A tryptophan, set in a helix among other aromatic side chains, is the most distinctive residue of the site on this target, a DUF4440 domain-containing protein from Actinomycetes. The binder is a 75-residue miniprotein with three helices and a short C-terminal loop.

Target sequence: MVKNQLPDAPTEAVEQIEALFEEIYAAWADNDADAFVASYRDDATVVMPGVYHRNKEEIRASMAAGFRGPLKGSRAVDEPMGIRVLGNGTAIVASKAGILMAGESELPAGREVIATWVLVREDGNWFVASYANAPAH

Starting binder: SNLTGAQKRMLVYYKDMIDKYLDLFKKYIKEDPNSKELIKEYKDSKKLFKKLIKGYKKGDPAAARELYKFFMPGV

The two are predicted to dock like this:
Amino acid sequence: MVKNQLPDAPTEAVEQIEALFEEIYAAWADNDADAFVASYRDDATVVMPGVYHRNKEEIRASMAAGFRGPLKGSRAVDEPMGIRVLGNGTAIVASKAGILMAGESELPAGREVIATWVLVREDGNWFVASYANAPAH
Amino acid sequence: SNLTGAQKRMLVYYKDMIDKYLDLFKKYIKEDPNSKELIKEYKDSKKLFKKLIKGYKKGDPAAARELYKFFMPGV
């Protein structure tokens, strides 16, 4: 297995991961919990202060409840601080993020979280394996 | 109680988010003023968040977890 031309695999992977984030956050803006978790693994986890979701359905149900309540009309902003593409089909994204409530155009400084995403590549597609966040301040 | 600096900043955040959330109810009720369901949900939400903020100020970790869950769900 030898090729004389090395593709820029990290650049391609980064573009795919950015597209994945665009799909996830477009689903948030639509308040669509099913679309939000579409690219999550069945066994994906979420860990946050006081919260541990053990699988995709728990994540979906939590988002659906939020979209019927305090997250109605909201959108999220997420600014990746780094995307690390590992050679074994894993990527780790560090980001700073927050929720814009309905009618807000900018995220006030005191309402940010910092987050780590673990993504895995399966059959040529990237999926969320785990997500964790904490208050940024 | 003896909230940390970080906890005090989160209290400001939660109060702001609660105000914005309750303002949405006021808007929806203005558009449908005869909806008993909307009015009840608004009153229940006000009571719940008043209780959670009071608990948070006292350092109650259960109140802190519920506020985070309401306003910072998994992404």

Every structure and every effect on binding described here comes from calculation, with no experiment behind it. Each variant is made from the baseline, the best design so far, and compared with it. The first baseline is the starting binder, which cannot be placed reliably on the target.

## Variant 1: Y13D

Y13D, in the binder's first helix, is predicted to weaken binding and is not kept. An aromatic ring gives way to a short acid, but neither design has a dependable pose, so contacts cannot explain the loss.

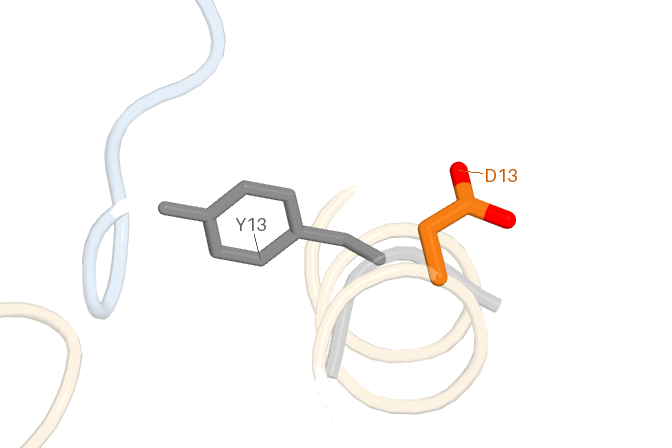
Y13D, with the old binder laid onto the new pose, the old side chain gray and the new one orange; target residues, otherwise blue, are too distant to draw. Only one of the repeated predictions is pictured each time, with dashes for its possible hydrogen bonds; the text follows the consensus of the predictions, so the two can differ.

## Variant 2: Y68R

The predicted effect of Y68R, in the third helix, is negative. A flexible cation replaces the ring, and with the binder's placement still uncertain, no particular contact can be blamed. The tyrosine stays.

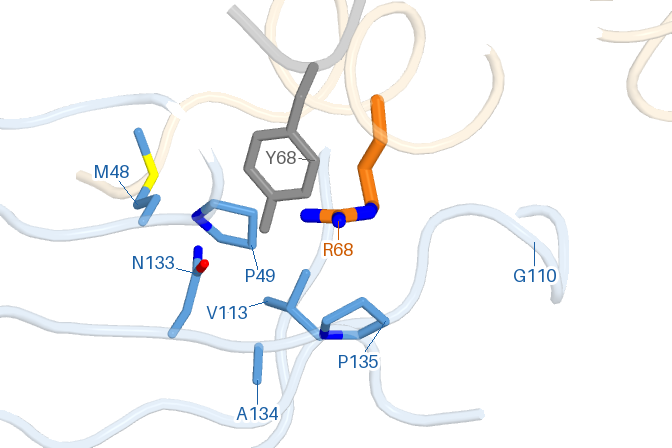
Y68R with target residues including Met48, Pro49, Asn133 and Pro135.

## Variant 3: Y21H

In the first helix, Y21H is predicted to weaken binding. Histidine offers a smaller, more polar ring, though what it faces is unresolved. The baseline is unchanged.

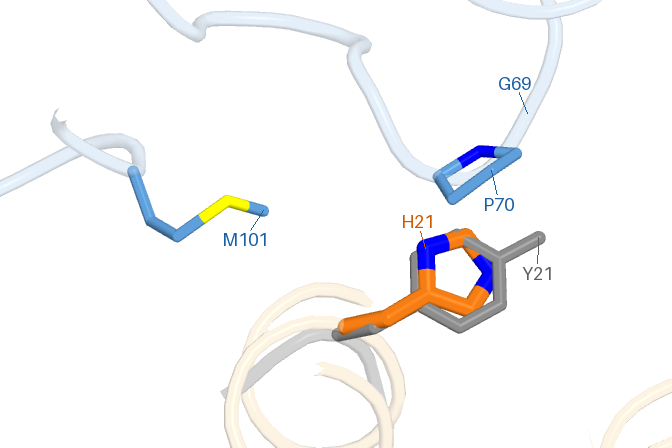
Y21H beside target Gly69, Pro70 and Met101.

## Variant 4: K69T

K69T leaves predicted binding about the same. Removing this positive charge from the third helix does not settle the pose, and the replacement is set aside.

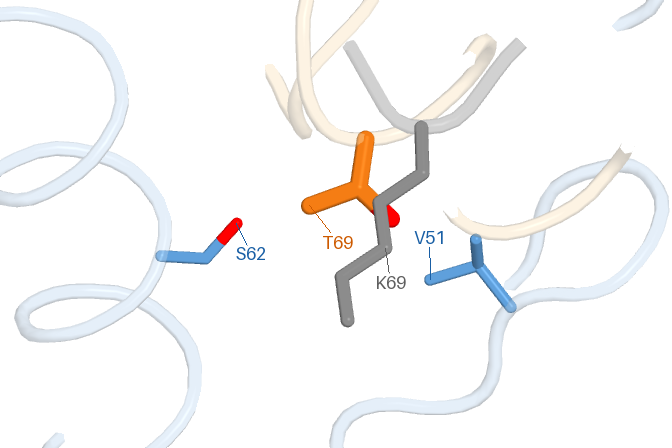
K69T with target Val51 and Ser62.

## Variant 5: M72D

For M72D, in the C-terminal loop, the predicted effect is negative, so methionine remains. Burying an acid generally costs more than burying methionine, but the pose is too uncertain to say whether that applies here.

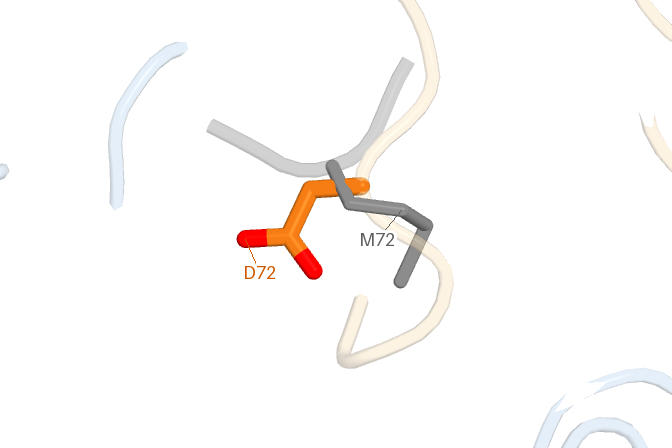
M72D, with the old binder laid onto the new pose and no target residue near enough to draw.

## Variant 6: V75D

V75D, at the binder's last residue, is predicted to weaken binding and is dropped. It puts a charge where a small hydrophobic group was, again with no trustworthy contacts to compare.

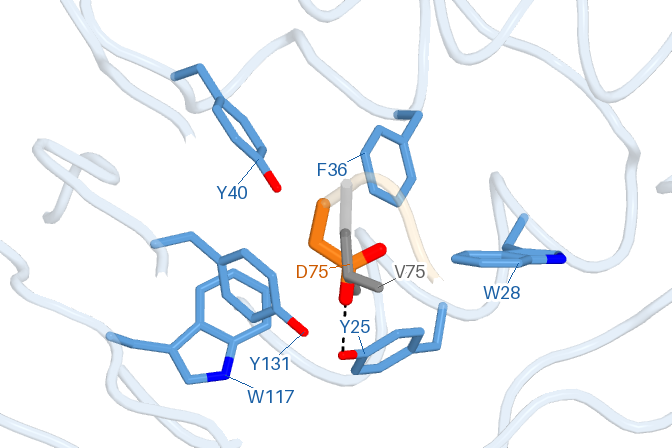
V75D among target Tyr25, Trp28, Phe36, Tyr40, Trp117 and Tyr131.

## Variant 7: F70A

F70A, near the end of the third helix, is predicted to strengthen binding. The binder now takes a well-defined pose, with its Ala70 resting against Pro70 in a target loop. Plausibly a methyl group fits where a phenyl ring obstructs the approach, although the earlier pose is too doubtful to show a clash. This variant becomes the baseline.

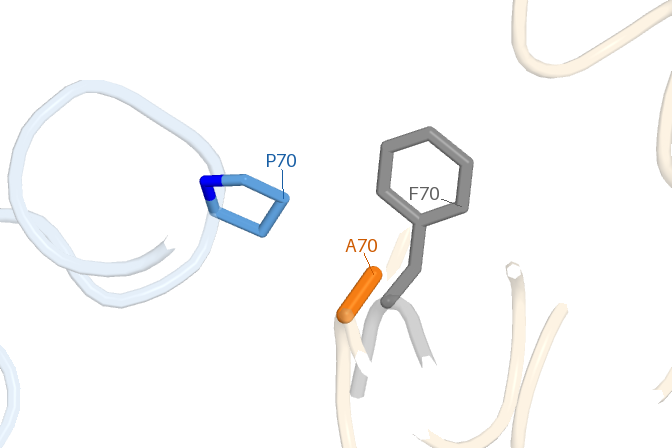
F70A next to the target's Pro70.

## Variant 8: M72Q

The loop replacement M72Q has a strongly negative predicted effect and is discarded. In the baseline, binder Met72 only grazes target Ile99, Arg111 and Val113, yet with glutamine the pose is no longer reliable. Since aspartate also fares poorly, the position seems to prefer a nonpolar side chain, but such light contacts do not explain the size of the loss.

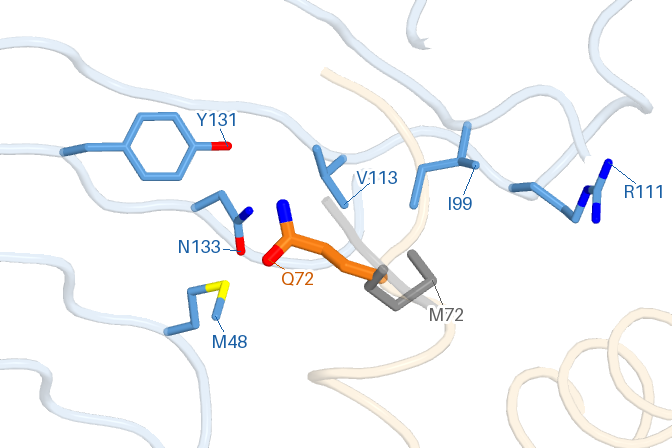
M72Q laid onto the earlier design's pose, with target residues including Ile99, Arg111 and Val113.

## Variant 9: V75I

At the C-terminus, V75I is predicted to weaken binding. Binder Val75 nestles among target Tyr25, Trp28, Phe36, Trp117 and Tyr131, while its backbone hydrogen-bonds to target Tyr40. With isoleucine, just one carbon larger, the placement becomes uncertain. Taken with V75D, this suggests an aromatic pocket that selects for both size and hydrophobicity. Valine is retained.

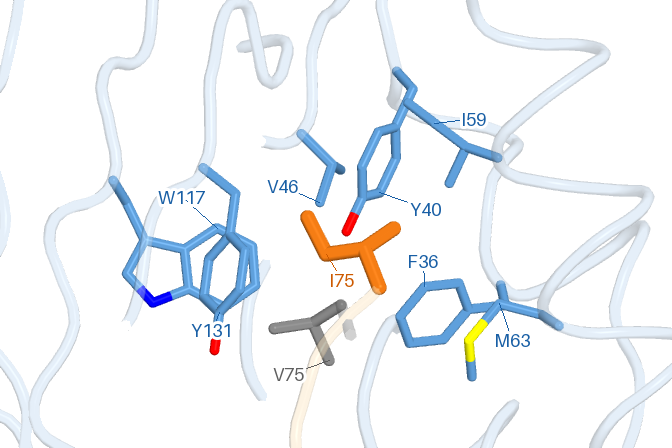
V75I with target residues including Phe36, Tyr40, Val46, Met63 and Trp117.

## Variant 10: R65S

Predicted binding is essentially unmoved by R65S, in the third helix. Arginine and serine both lie against target Gly50, so the long charged side chain appears to add little. The baseline keeps arginine.

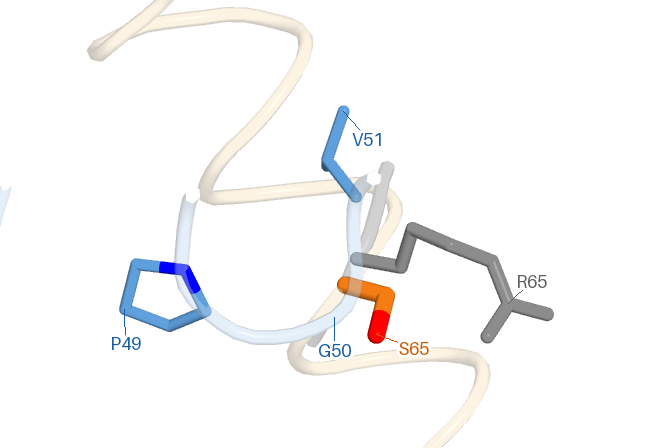
R65S beside target Pro49, Gly50 and Val51.

## Variant 11: Y13V

Y13V, in the first helix, is predicted to strengthen binding greatly. The tyrosine contacts target Gly110 and Arg111 and hydrogen-bonds to the Gly110 backbone. Valine gives up that bond but keeps both packing partners. Binder Lys20 also comes close to target Arg111, a pairing of like charges that should not help.

The contacts alone thus do not account for the gain. Perhaps a compact nonpolar group seats the helix better against this target loop, which would also fit the loss with aspartate, small but charged, in the starting binder. Y13V joins F70A in the baseline.

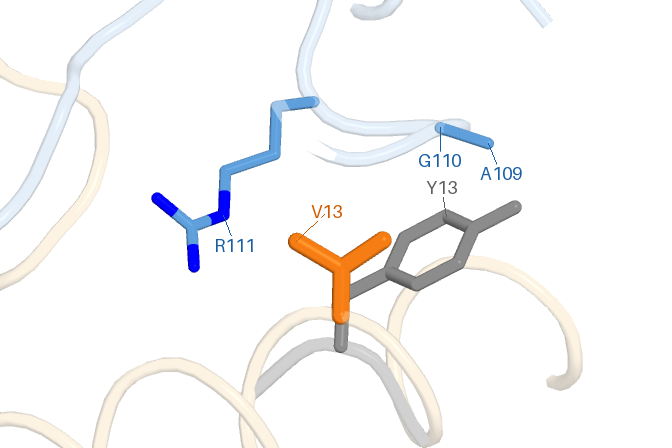
Y13V with target Ala109, Gly110 and Arg111.

## Variant 12: Y28E

Farther along the first helix, Y28E has a positive predicted effect. Where tyrosine simply leans on target Lys72, glutamate forms a salt bridge with it. A complementary charge probably suits this loop lysine better than a ring does, and the replacement is carried forward.

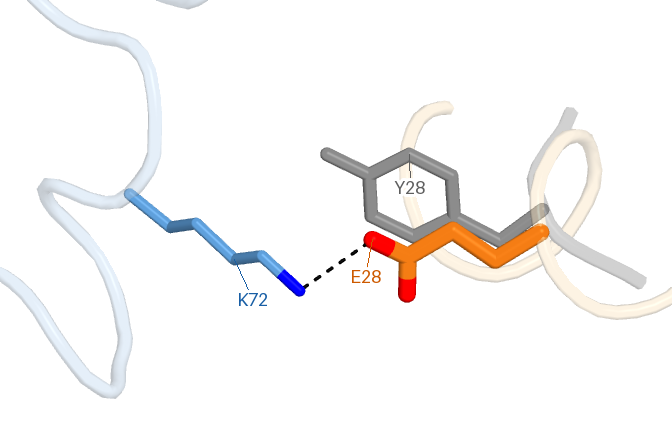
Y28E beside target Lys72.

## Variant 13: Y68T

Y68T is predicted to weaken binding and is not adopted. From the third helix, binder Tyr68 lies across target Met48, Pro49 and Pro135 and hydrogen-bonds to Asn133. Threonine keeps Met48 and picks up target Val51, but loses both prolines and the hydrogen bond. A new contact between binder Met72 and target Pro135 evidently does not compensate. As arginine is also unfavorable here, the position likely needs the broad ring with its polar tip.

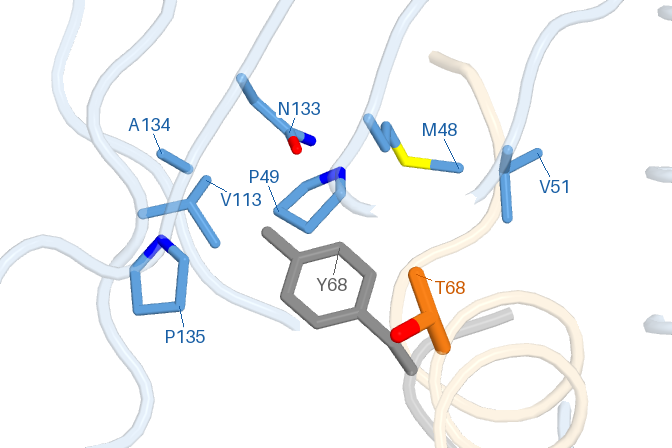
Y68T with target residues including Met48, Pro49, Val51, Asn133 and Pro135.

## Variant 14: E41Q

The predicted effect of E41Q, in the second helix, is neutral. Neither the acid nor the amide holds a lasting contact with the target, which is probably why the charge matters little. Glutamate stays.

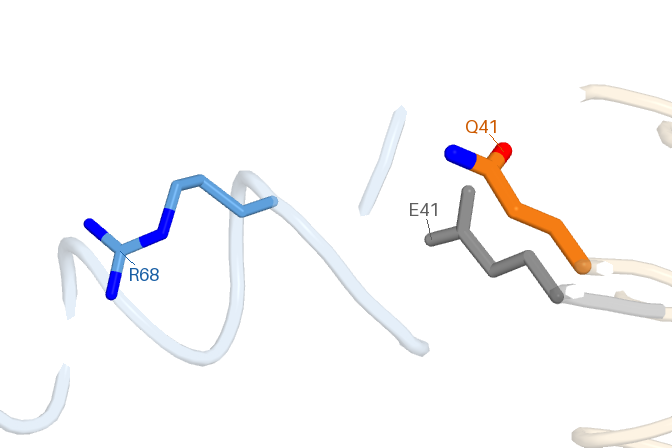
E41Q with the target's Arg68.

## Variant 15: E28T

With E28T, in the first helix, binding is predicted to weaken. The salt bridge to target Lys72 disappears, and threonine finds no consistent partner. This supports the reading that reach and negative charge are useful here, and the binder keeps Glu28.

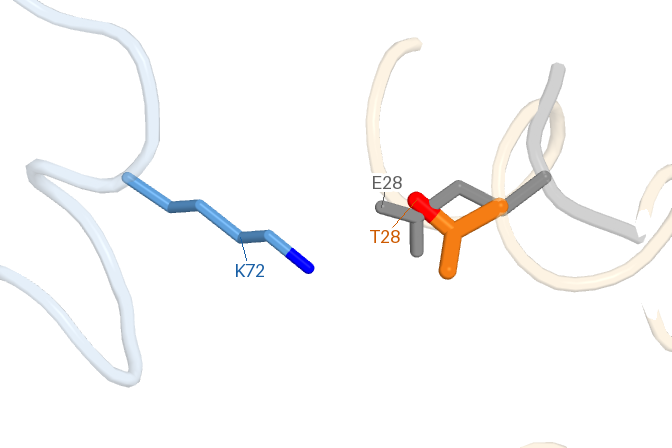
E28T with target Lys72.

## Variant 16: I18T

I18T makes no appreciable difference to predicted binding. Although it lies in the first helix, this position engages the target persistently with neither isoleucine nor the more polar threonine. The baseline stands.

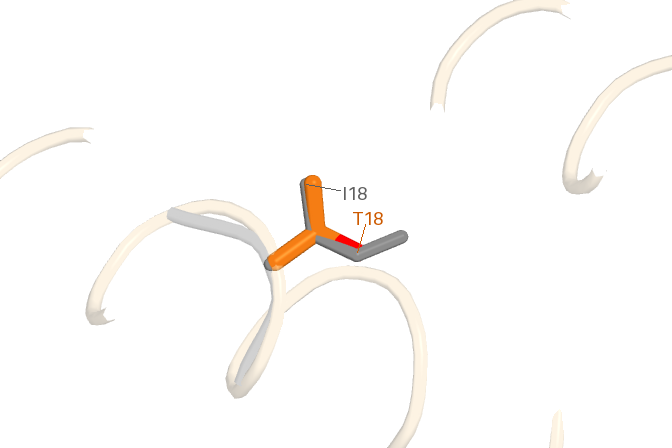
I18T, with no target residue close enough to be drawn.

## Variant 17: K69E

K69E, a charge reversal in the third helix, leaves predicted binding roughly level and is not kept. Both side chains touch target Val51, and glutamate adds hydrogen bonds to target His53 and Ser62. Those bonds may only repay the cost of displacing water. Together with K69T, the result points to a tolerant position.

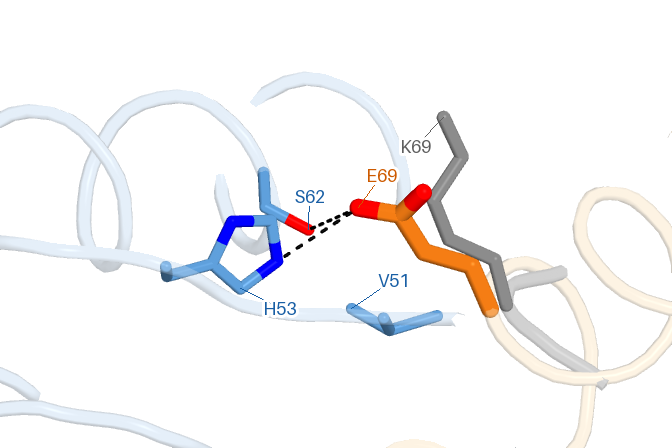
K69E with target Val51, His53 and Ser62.

## What the target wants

The best design carries F70A, Y13V and Y28E. It has a well-defined modelled interface and is predicted to bind far more strongly than the starting binder.

Final sequence: SNLTGAQKRMLVVYKDMIDKYLDLFKKEIKEDPNSKELIKEYKDSKKLFKKLIKGYKKGDPAAARELYKAFMPGV

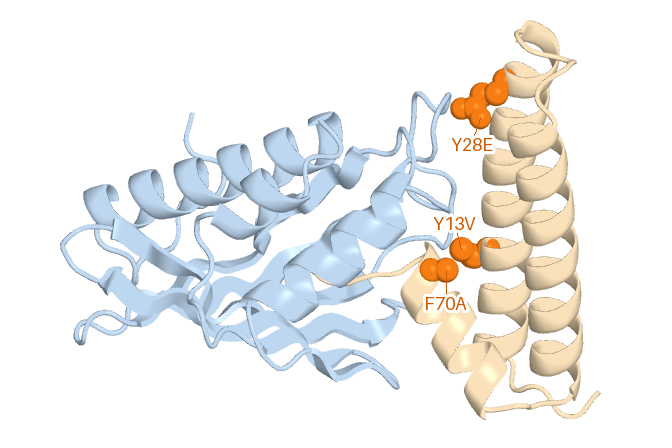
The final complex, with the target pale blue, the binder pale orange and the side chains that differ from the start as orange spheres.

At the binder's C-terminal end, the predictions favor Val75 in the aromatic pocket around target Trp28, a nonpolar Met72, and Tyr68 spanning target Met48, Pro49 and Pro135 while bonding to Asn133. They favor small nonpolar residues against the target's loops: alanine at binder position 70, facing Pro70, and valine at 13, facing Gly110 and Arg111. Binder position 28 does best with glutamate, paired with target Lys72.

Binder Tyr21, against target Gly69 and Pro70, is preferred to histidine. The modelled interface also has binder Met17, Phe71 and Pro73 covering the hydrophobic surface around target Ile99 and Met101, and salt bridges from binder Asp16 to target Arg111 and from binder Lys20 to target Glu104, though no variant tests these. Binder positions 18, 41, 65 and 69 tolerate the replacements tried.

The predictions argue against aspartate at binder positions 13, 72 and 75, glutamine at 72, extra bulk at 75, large rings at 13 and 70, and giving up the ring at 68 or the acid at 28.